Mutating a minibinder against FlgN

The surface that the starting binder covered on the bacterial flagellar protein FlgN was a mostly helical patch of hydrophobic side chains, bordered by charged residues and loops. The 82-residue minibinder lay against it chiefly through its fourth helix, with help from its first and third. Every structure and binding outcome here was predicted by computer, and none was measured.

Target sequence: MSELTAWNSLIDALENEIQLLCRLRDLAKAGHKPLVELDVAAVEEWVGRQRELLQALSEAGSTRGRAQDACLPENARGAGGNGPLGSTITLHALVGRAPEPVGNRLRQQGDALRQLRDEIALVTTRNEILIQQVVEFTDHFGQGLAASTQDESYDQKGQHNDLTGSGDLFSGAM

Starting binder sequence: MDDREAIREFFREFVRRTGVSEERVRPYEERILEMLDRGDDDEELIEYVKRELERESDPAVRAALKTLAFFLLYRLLRESWQ

Predicted starting complex, target first:
Amino acid sequence: MSELTAWNSLIDALENEIQLLCRLRDLAKAGHKPLVELDVAAVEEWVGRQRELLQALSEAGSTRGRAQDACLPENARGAGGNGPLGSTITLHALVGRAPEPVGNRLRQQGDALRQLRDEIALVTTRNEILIQQVVEFTDHFGQGLAASTQDESYDQKGQHNDLTGSGDLFSGAM
Amino acid sequence: MDDREAIREFFREFVRRTGVSEERVRPYEERILEMLDRGDDDEELIEYVKRELERESDPAVRAALKTLAFFLLYRLLRESWQ
Repeated sequence: MSELTAWNSLIDALENEIQLLCRLRDLAKAGHKPLVELDVAAVEEWVGRQRELLQALSEAGSTRGRAQDACLPENARGAGGNGPLGSTITLHALVGRAPEPVGNRLRQQGDALRQLRDEIALVTTRNEILIQQVVEFTDHFGQGLAASTQDESYDQKGQHNDLTGSGDLFSGAM
Repeated sequence: MDDREAIREFFREFVRRTGVSEERVRPYEERILEMLDRGDDDEELIEYVKRELERESDPAVRAALKTLAFFLLYRLLRESWQ
């Protein structure tokens, strides 16, 4: 394989990964409405689409890892990871080894990947908080219905802070 | 902790927090535990919860089923991040 072909394959793999991350970011942002509307079917579709993108990102990360290895000397190959965000450890080193036009492109792609990763982390954190709040509001709604039938003194804040680090429905799953 | 304990804890906490009739949610808990015993996964549990949500009219029990559906759906998504 020619050296230029290896660099072009890496650029293509990174671009595909960037596009998938853009789609994941935008999809993750779209979760607010179905969650606040308590629309189970819409949340199911939203979750399913994210799982499909995460599967595609896992495959894209593997492709990127192989493309990065093809650009490295054999003594450095196999150092990277294969997670959804790919091999972050070797891309920086490859920028310095690449011909100047390719190196500039790779730097731009690396910056985009880092930026997208940060955006997705923020959105994912927001979604986890929102889902916790939706679960807690659903519990409070049920508590209100029970109180109206019993003249009860149930505390609407009766969710458990005193349980060991697992006082909510998501602690064991998160 | 295993999936059975997670389901039992979900229902225990929901009843405690809301005061919904334990007897009204028990059939759902028992069915879900039975599905887990035979090897059904979260997707199959979600389908069951969705079907029962279409049939259930008691607002407090519907709240339990919706909460359970969100719990299972997000658990499924979190597993995909691994």

Each step mutated the running best and was compared with it. All mutations were in the binder.

The first step was D58N, at a loop residue with no lasting target contact. In silico, it raised affinity, and it was carried forward. N58 made no lasting contact either, but the binder shifted: its T67 hydrogen-bonded to target T138 and the D139 backbone, and its F70 reached T138, while some packing on target D139 and V135 was lost. Removing the charge may have acted indirectly, through the pose.

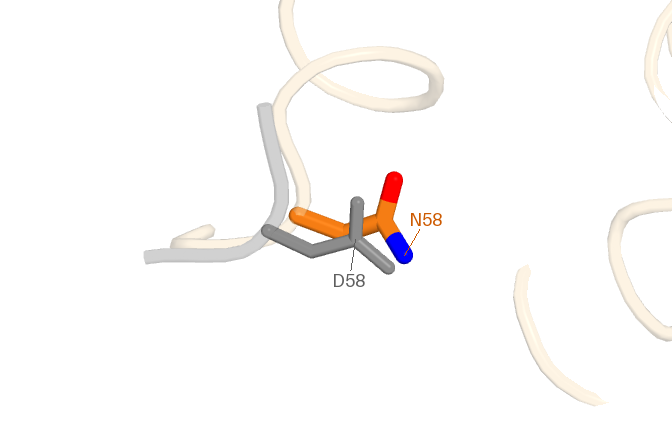
D58N, with no target residue near enough to draw; in the close-ups, old side chains are gray, new ones orange and target residues blue. Dashes in these pictures mark polar contacts in a single prediction; the text follows the consensus of the predictions, so the two can differ.

K50Y replaced a helix 3 lysine that packed against target E44 and formed a salt bridge with it. For predicted binding, it was strongly detrimental. No reliable pose emerged. Tyrosine cannot supply a positive charge, which probably mattered all the more because binder E47 also sat near E44.

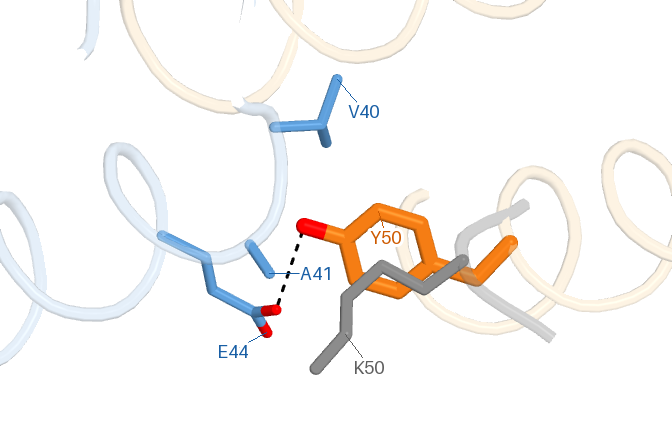
K50Y with target V40, A41 and E44.

D2E lengthened a loop residue that had no steady hold on the target. The model suggested that it left complex formation essentially unaffected and it was not kept. E2 found no partner either, as might be expected of a conservative change outside the interface.

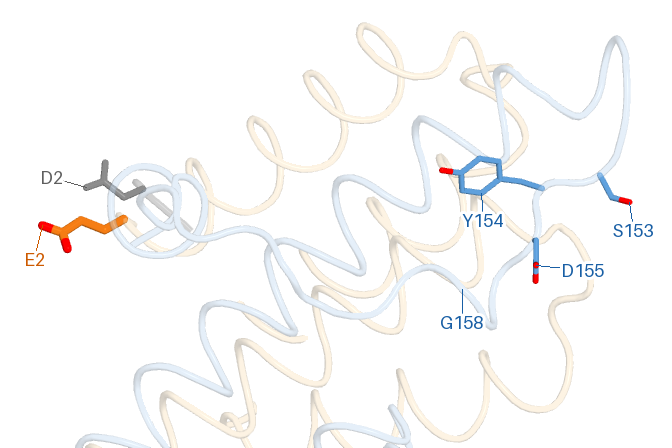
D2E with target S153, Y154, D155 and G158.

The next step combined L53M in helix 3 with A63L and T67K in helix 4. L53 grazed target V40, A63 grazed T138, and T67 hydrogen-bonded to T138 and the D139 backbone. The computed effect on binding, judged against the running best, was neutral, so none was retained. M53 packed on target V40, L63 on T138 and F141, and K67 on V135, with a salt bridge to D139. These gains may have been offset by losing the threonine's hydrogen bonds.

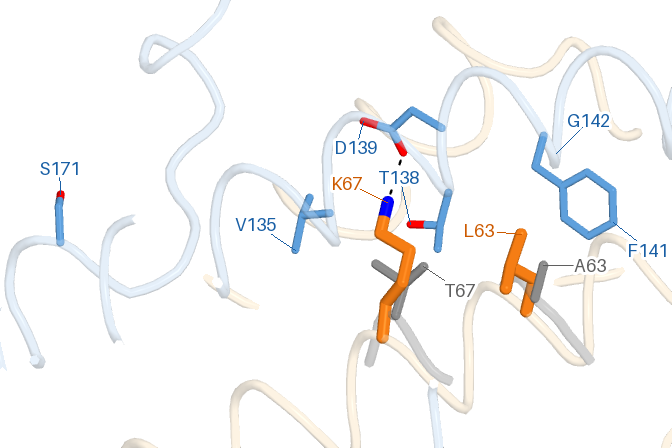
T67K and A63L with target V135, T138, D139, F141, G142 and S171.

The L68F variant enlarged a helix 4 residue with no consistent target contact. It was predicted to be the weaker binder. F68 gained no contact, and the pose moved, costing binder T67 its hydrogen bonds and F70 its packing on target T138, though other contacts formed. The ring may have disturbed how the helix sat.

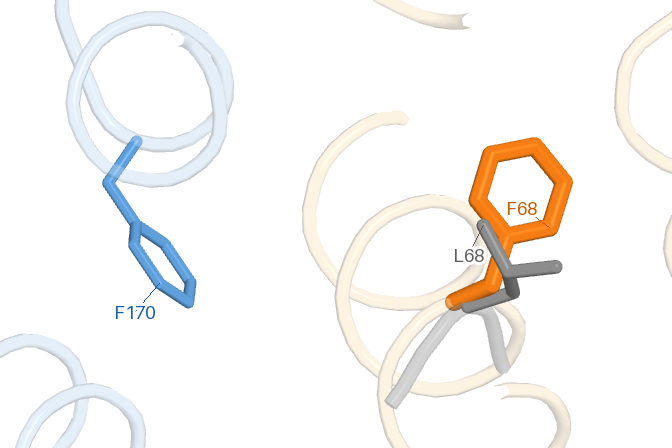
L68F with target F170.

D3A trimmed a helix 1 residue that only brushed target M174. In silico, it lowered affinity. A3 had no steady contact, and in the shifted pose binder F70 left target T138 and F71 left F170. Aspartate often stabilizes the start of a helix, so the cost may have arisen within the binder.

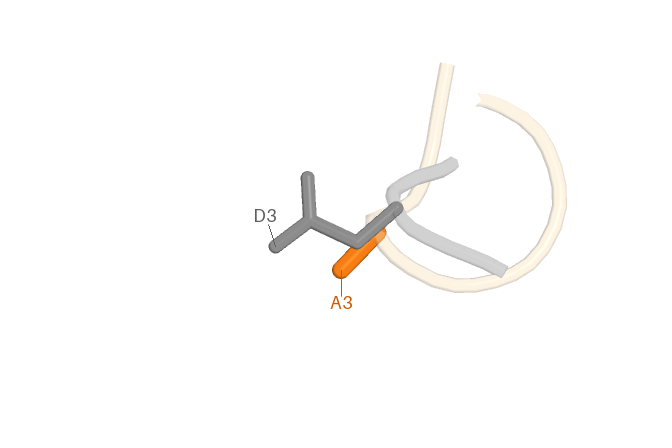
D3A, with the old binder laid onto the new pose and no target residue close enough to draw.

E9R, T67K and Y74W came together. E9, in helix 1, had no stable partner, T67 held its hydrogen bonds, and Y74, in helix 4, packed on target E128 and I131. For modelled binding, the set was beneficial, and all three were carried forward. W74 kept both contacts and added target W46 and N127, K67 packed on V135 and paired with E136, and R9 skimmed G165 and D168. The broader indole ring was a plausible contributor, but no mutation was tested alone.

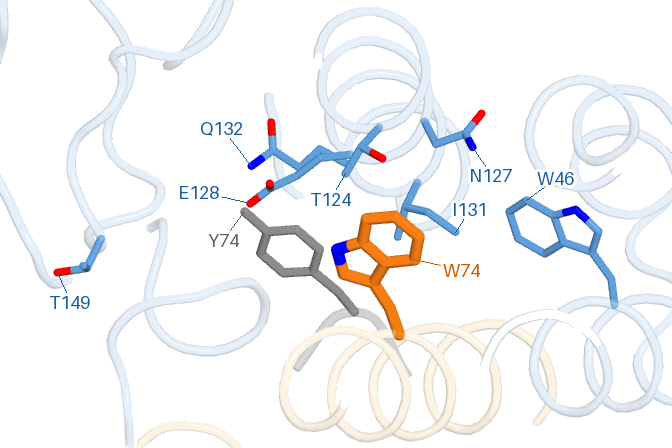
Y74W with target W46, T124, N127, E128, I131, Q132 and T149.

R9F then replaced the new arginine, with its faint contacts to target G165 and D168. Complex formation was predicted to be little affected, and R9 stayed. F9 had no lasting contact, suggesting that arginine itself was not essential to the preceding gain.

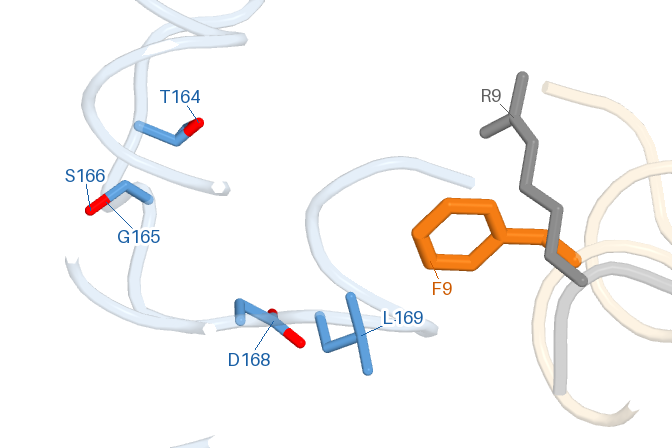
R9F with target T164, G165, S166, D168 and L169.

E5R reversed a helix 1 charge that had no regular target partner. Its predicted effect on binding was neutral, and it was set aside. The pose shifted, but R5 also stayed unpaired, so the charge probably had little to act on.

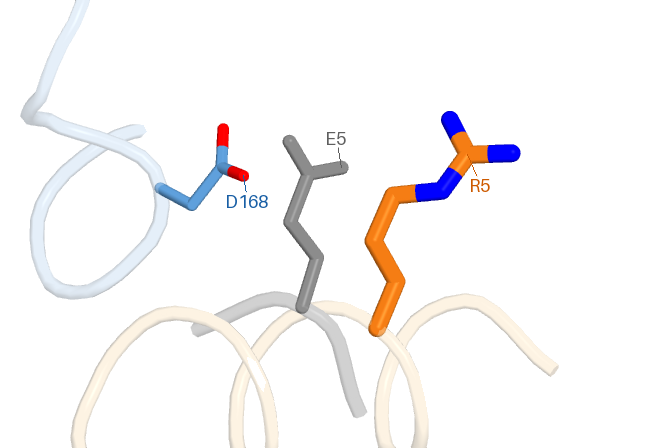
E5R with target D168.

Another variant carried D2N, A6V and E43K. D2 had no steady contact, A6 in helix 1 packed on target L169, and E43 in helix 3 formed a salt bridge with target R51. The variant was computed to be by far the weaker binder, with no dependable pose. Placing lysine opposite arginine would turn attraction into repulsion, making E43K the leading suspect, although the other mutations could have contributed.

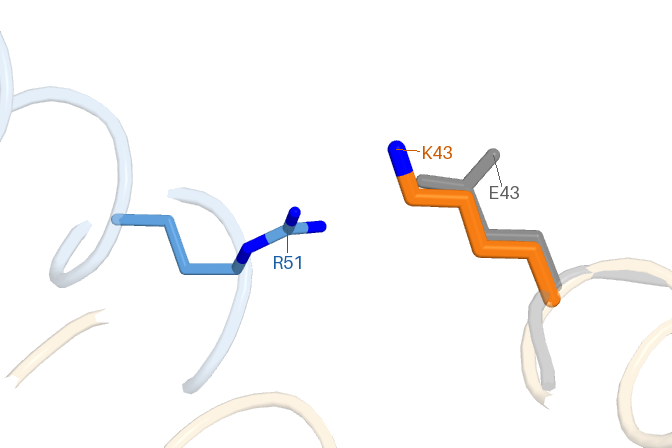
E43K with target R51, the variant laid onto the earlier design's pose.

D2Y, F70Y and L73N followed. D2 was unengaged, while in helix 4, F70 lay among target L35, L38, D39, V40, V43 and V134, and L73 covered V43, E44 and V47. In silico, the combination lowered affinity sharply. Y2 stayed unengaged, Y70 hydrogen-bonded to the target L35 backbone but left L38 and V40, and N73 kept only E44. Polar groups probably suited this greasy patch poorly, though the blame could not be divided.

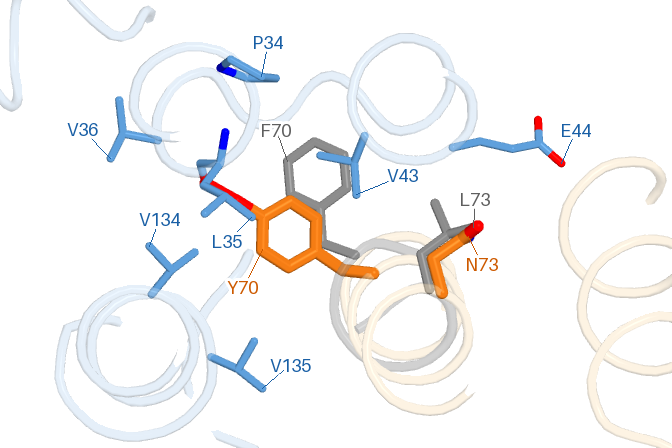
F70Y and L73N with target P34, L35, V36, V43, E44, V134 and V135.

A69G removed a helix 4 methyl group that lightly touched target V40. For predicted binding, it was detrimental. G69 lost that touch, and binder F70 slipped off target L35. Glycine also favors helices less than alanine does, so it may have loosened the main binding helix.

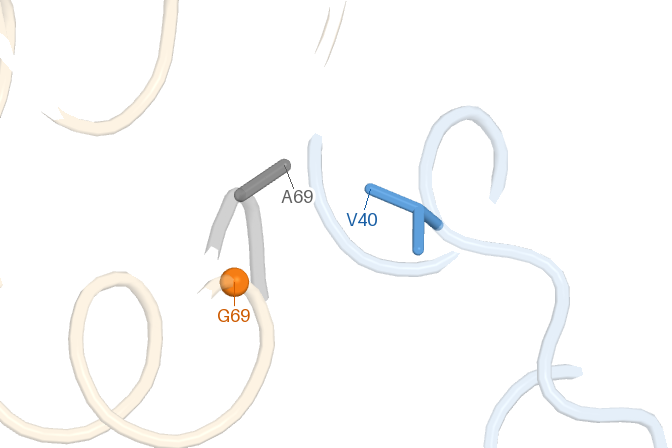
A69G with target V40.

E13M in helix 1 was combined with R75V and S80Y in helix 4. E13 grazed target F137, R75 had no steady contact, and S80 hydrogen-bonded to R51 and packed on L54. In the model, the set strongly disfavored complex formation. M13 and V75 made no lasting contacts, and Y80 packed on target V47 and R51 without the hydrogen bond. Binder L73 and L76 lost packing on those same residues, so the ring may have crowded them out, though valine's poor fit in helices could also have counted.

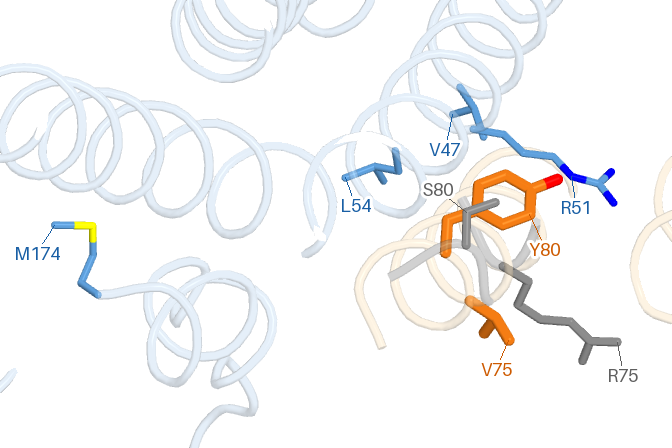
S80Y and R75V with target V47, R51, L54 and M174.

R17P, F71Y and R75L were tried together. R17, in helix 1, had a salt bridge to target D139, F71 in helix 4 packed on L169 and F170, and R75 had no firm partner. The computed effect on binding was neutral, and they were dropped. None of the new residues held a contact, but binder F10 and F14 settled on target V135, perhaps compensating.

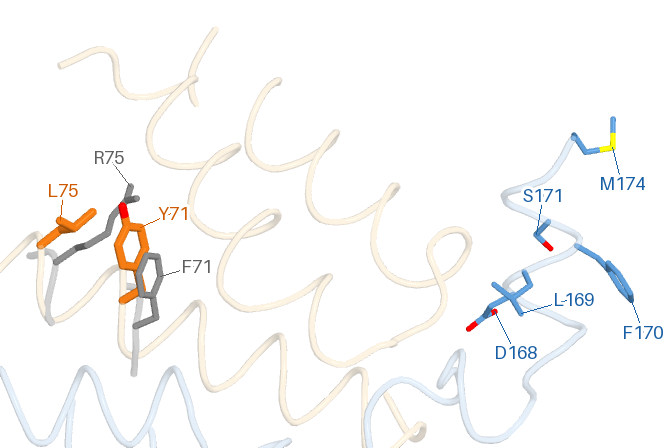
F71Y and R75L with target D168, L169, F170, S171 and M174.

The S80Q variant lengthened the serine that touched target R51 and L54. It was predicted to be neither stronger nor weaker, so S80 remained. Q80 kept both partners and added a hydrogen bond to the R51 backbone. A flexible polar side chain seemed to fit here, though the extra bond brought no evident benefit.

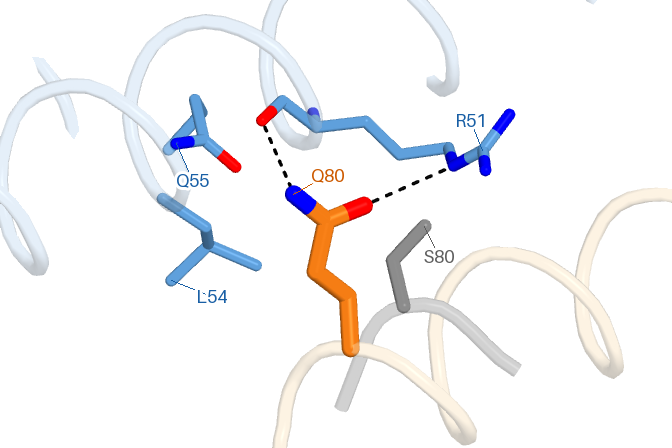
S80Q with target R51, L54 and Q55.

R17Y replaced the arginine paired with target D139. In silico, it left affinity about the same, and it was not adopted. Y17 packed on target F137, T138 and D139. Together with the proline variant, this suggested that the salt bridge was dispensable.

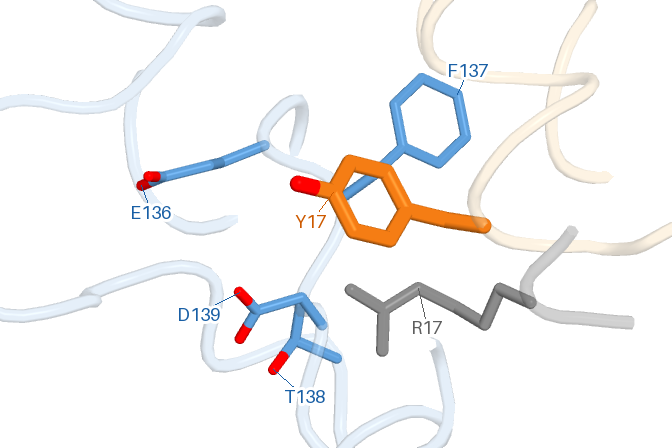
R17Y with target E136, F137, T138 and D139.

F70I exchanged the ring nestled among target L35, L38, D39, V40, V43 and V134 for a smaller, branched side chain. For predicted binding, it was beneficial, and it was carried forward. I70 touched a smaller set, target L38, V43 and V135, but its neighbors gained: binder K67 packed on L38, A69 on V40 and F71 on V135. A compact hydrophobic residue may have let the helix seat better, even though binder L73 lost target V47.

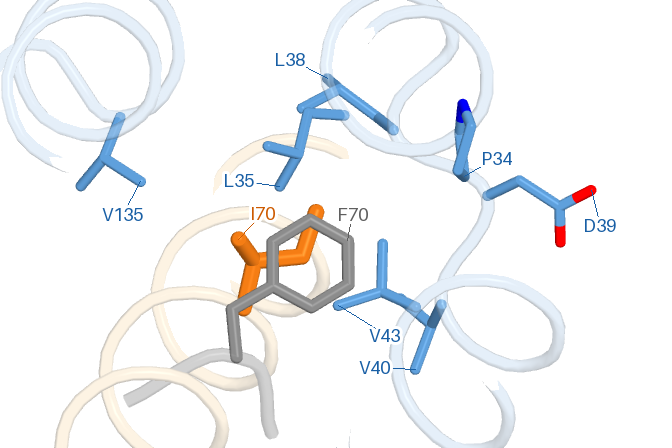
F70I with target P34, L35, L38, D39, V40, V43 and V135.

I7E, L73V and R78S were made together. I7, in helix 1, packed on target F141, L73 covered V43 and E44, and R78, in helix 4, formed a salt bridge with E128. The prediction was that they disfavored complex formation. V73 kept its partners and added target V47, but E7 and S78 lost theirs, and binder I70 and F71 left V135. The lost packing and charge pair were plausible causes, though neither was isolated.

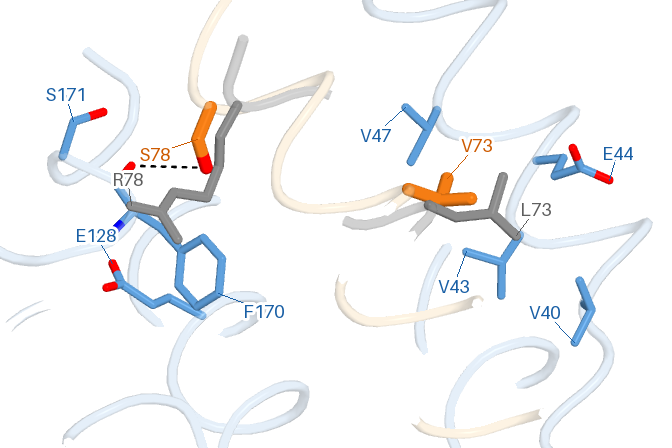
L73V and R78S with target V40, V43, E44, V47, E128, F170 and S171.

The best design overall carried E9R, D58N, T67K, F70I and Y74W. It was predicted to bind far better than the start, with a confidently modelled interface.

Final binder sequence: MDDREAIRRFFREFVRRTGVSEERVRPYEERILEMLDRGDDDEELIEYVKRELERESNPAVRAALKKLAIFLLWRLLRESWQ

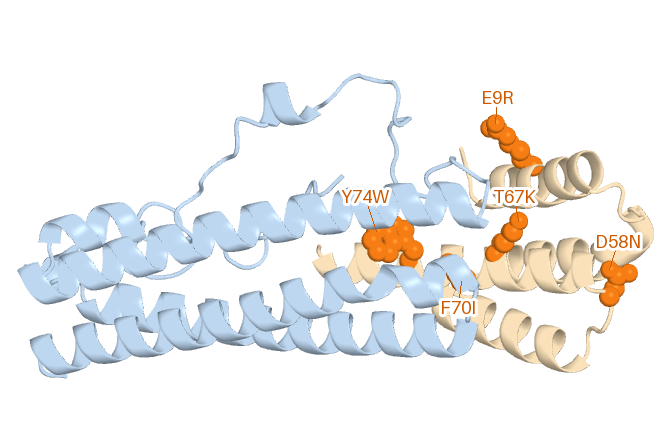
The final complex, with the target pale blue, the binder pale orange and side chains that differ from the start as orange spheres.

Against FlgN, the predictions favor a hydrophobic face on binder helix 4: compact I70 against target L38, V43 and V135, A69 against V40, and L73 and L77 along V43 and V47. Large aromatics appear to suit the rest, with binder W74 at target N127 and I131, W81 at L54, and F10 and F71 at F137, although position 71 tolerated tyrosine in one combination. Around this core, the models favor complementary charges, most clearly binder K50 with target E44. Binder E43 with target R51, R78 with E128, and K67 with E136 have support only from combined mutations. Binder position 80 appears to suit a hydrogen-bonding partner for target R51, while positions 5, 9 and 17 were tolerant.

The predictions argue against losing the charge at binder position 50, glycine at 69, a ring at 68 and alanine at 3. Less certainly, they discourage a positive charge facing target R51, polar groups at binder positions 7, 70 and 73, and a bulky aromatic at 80.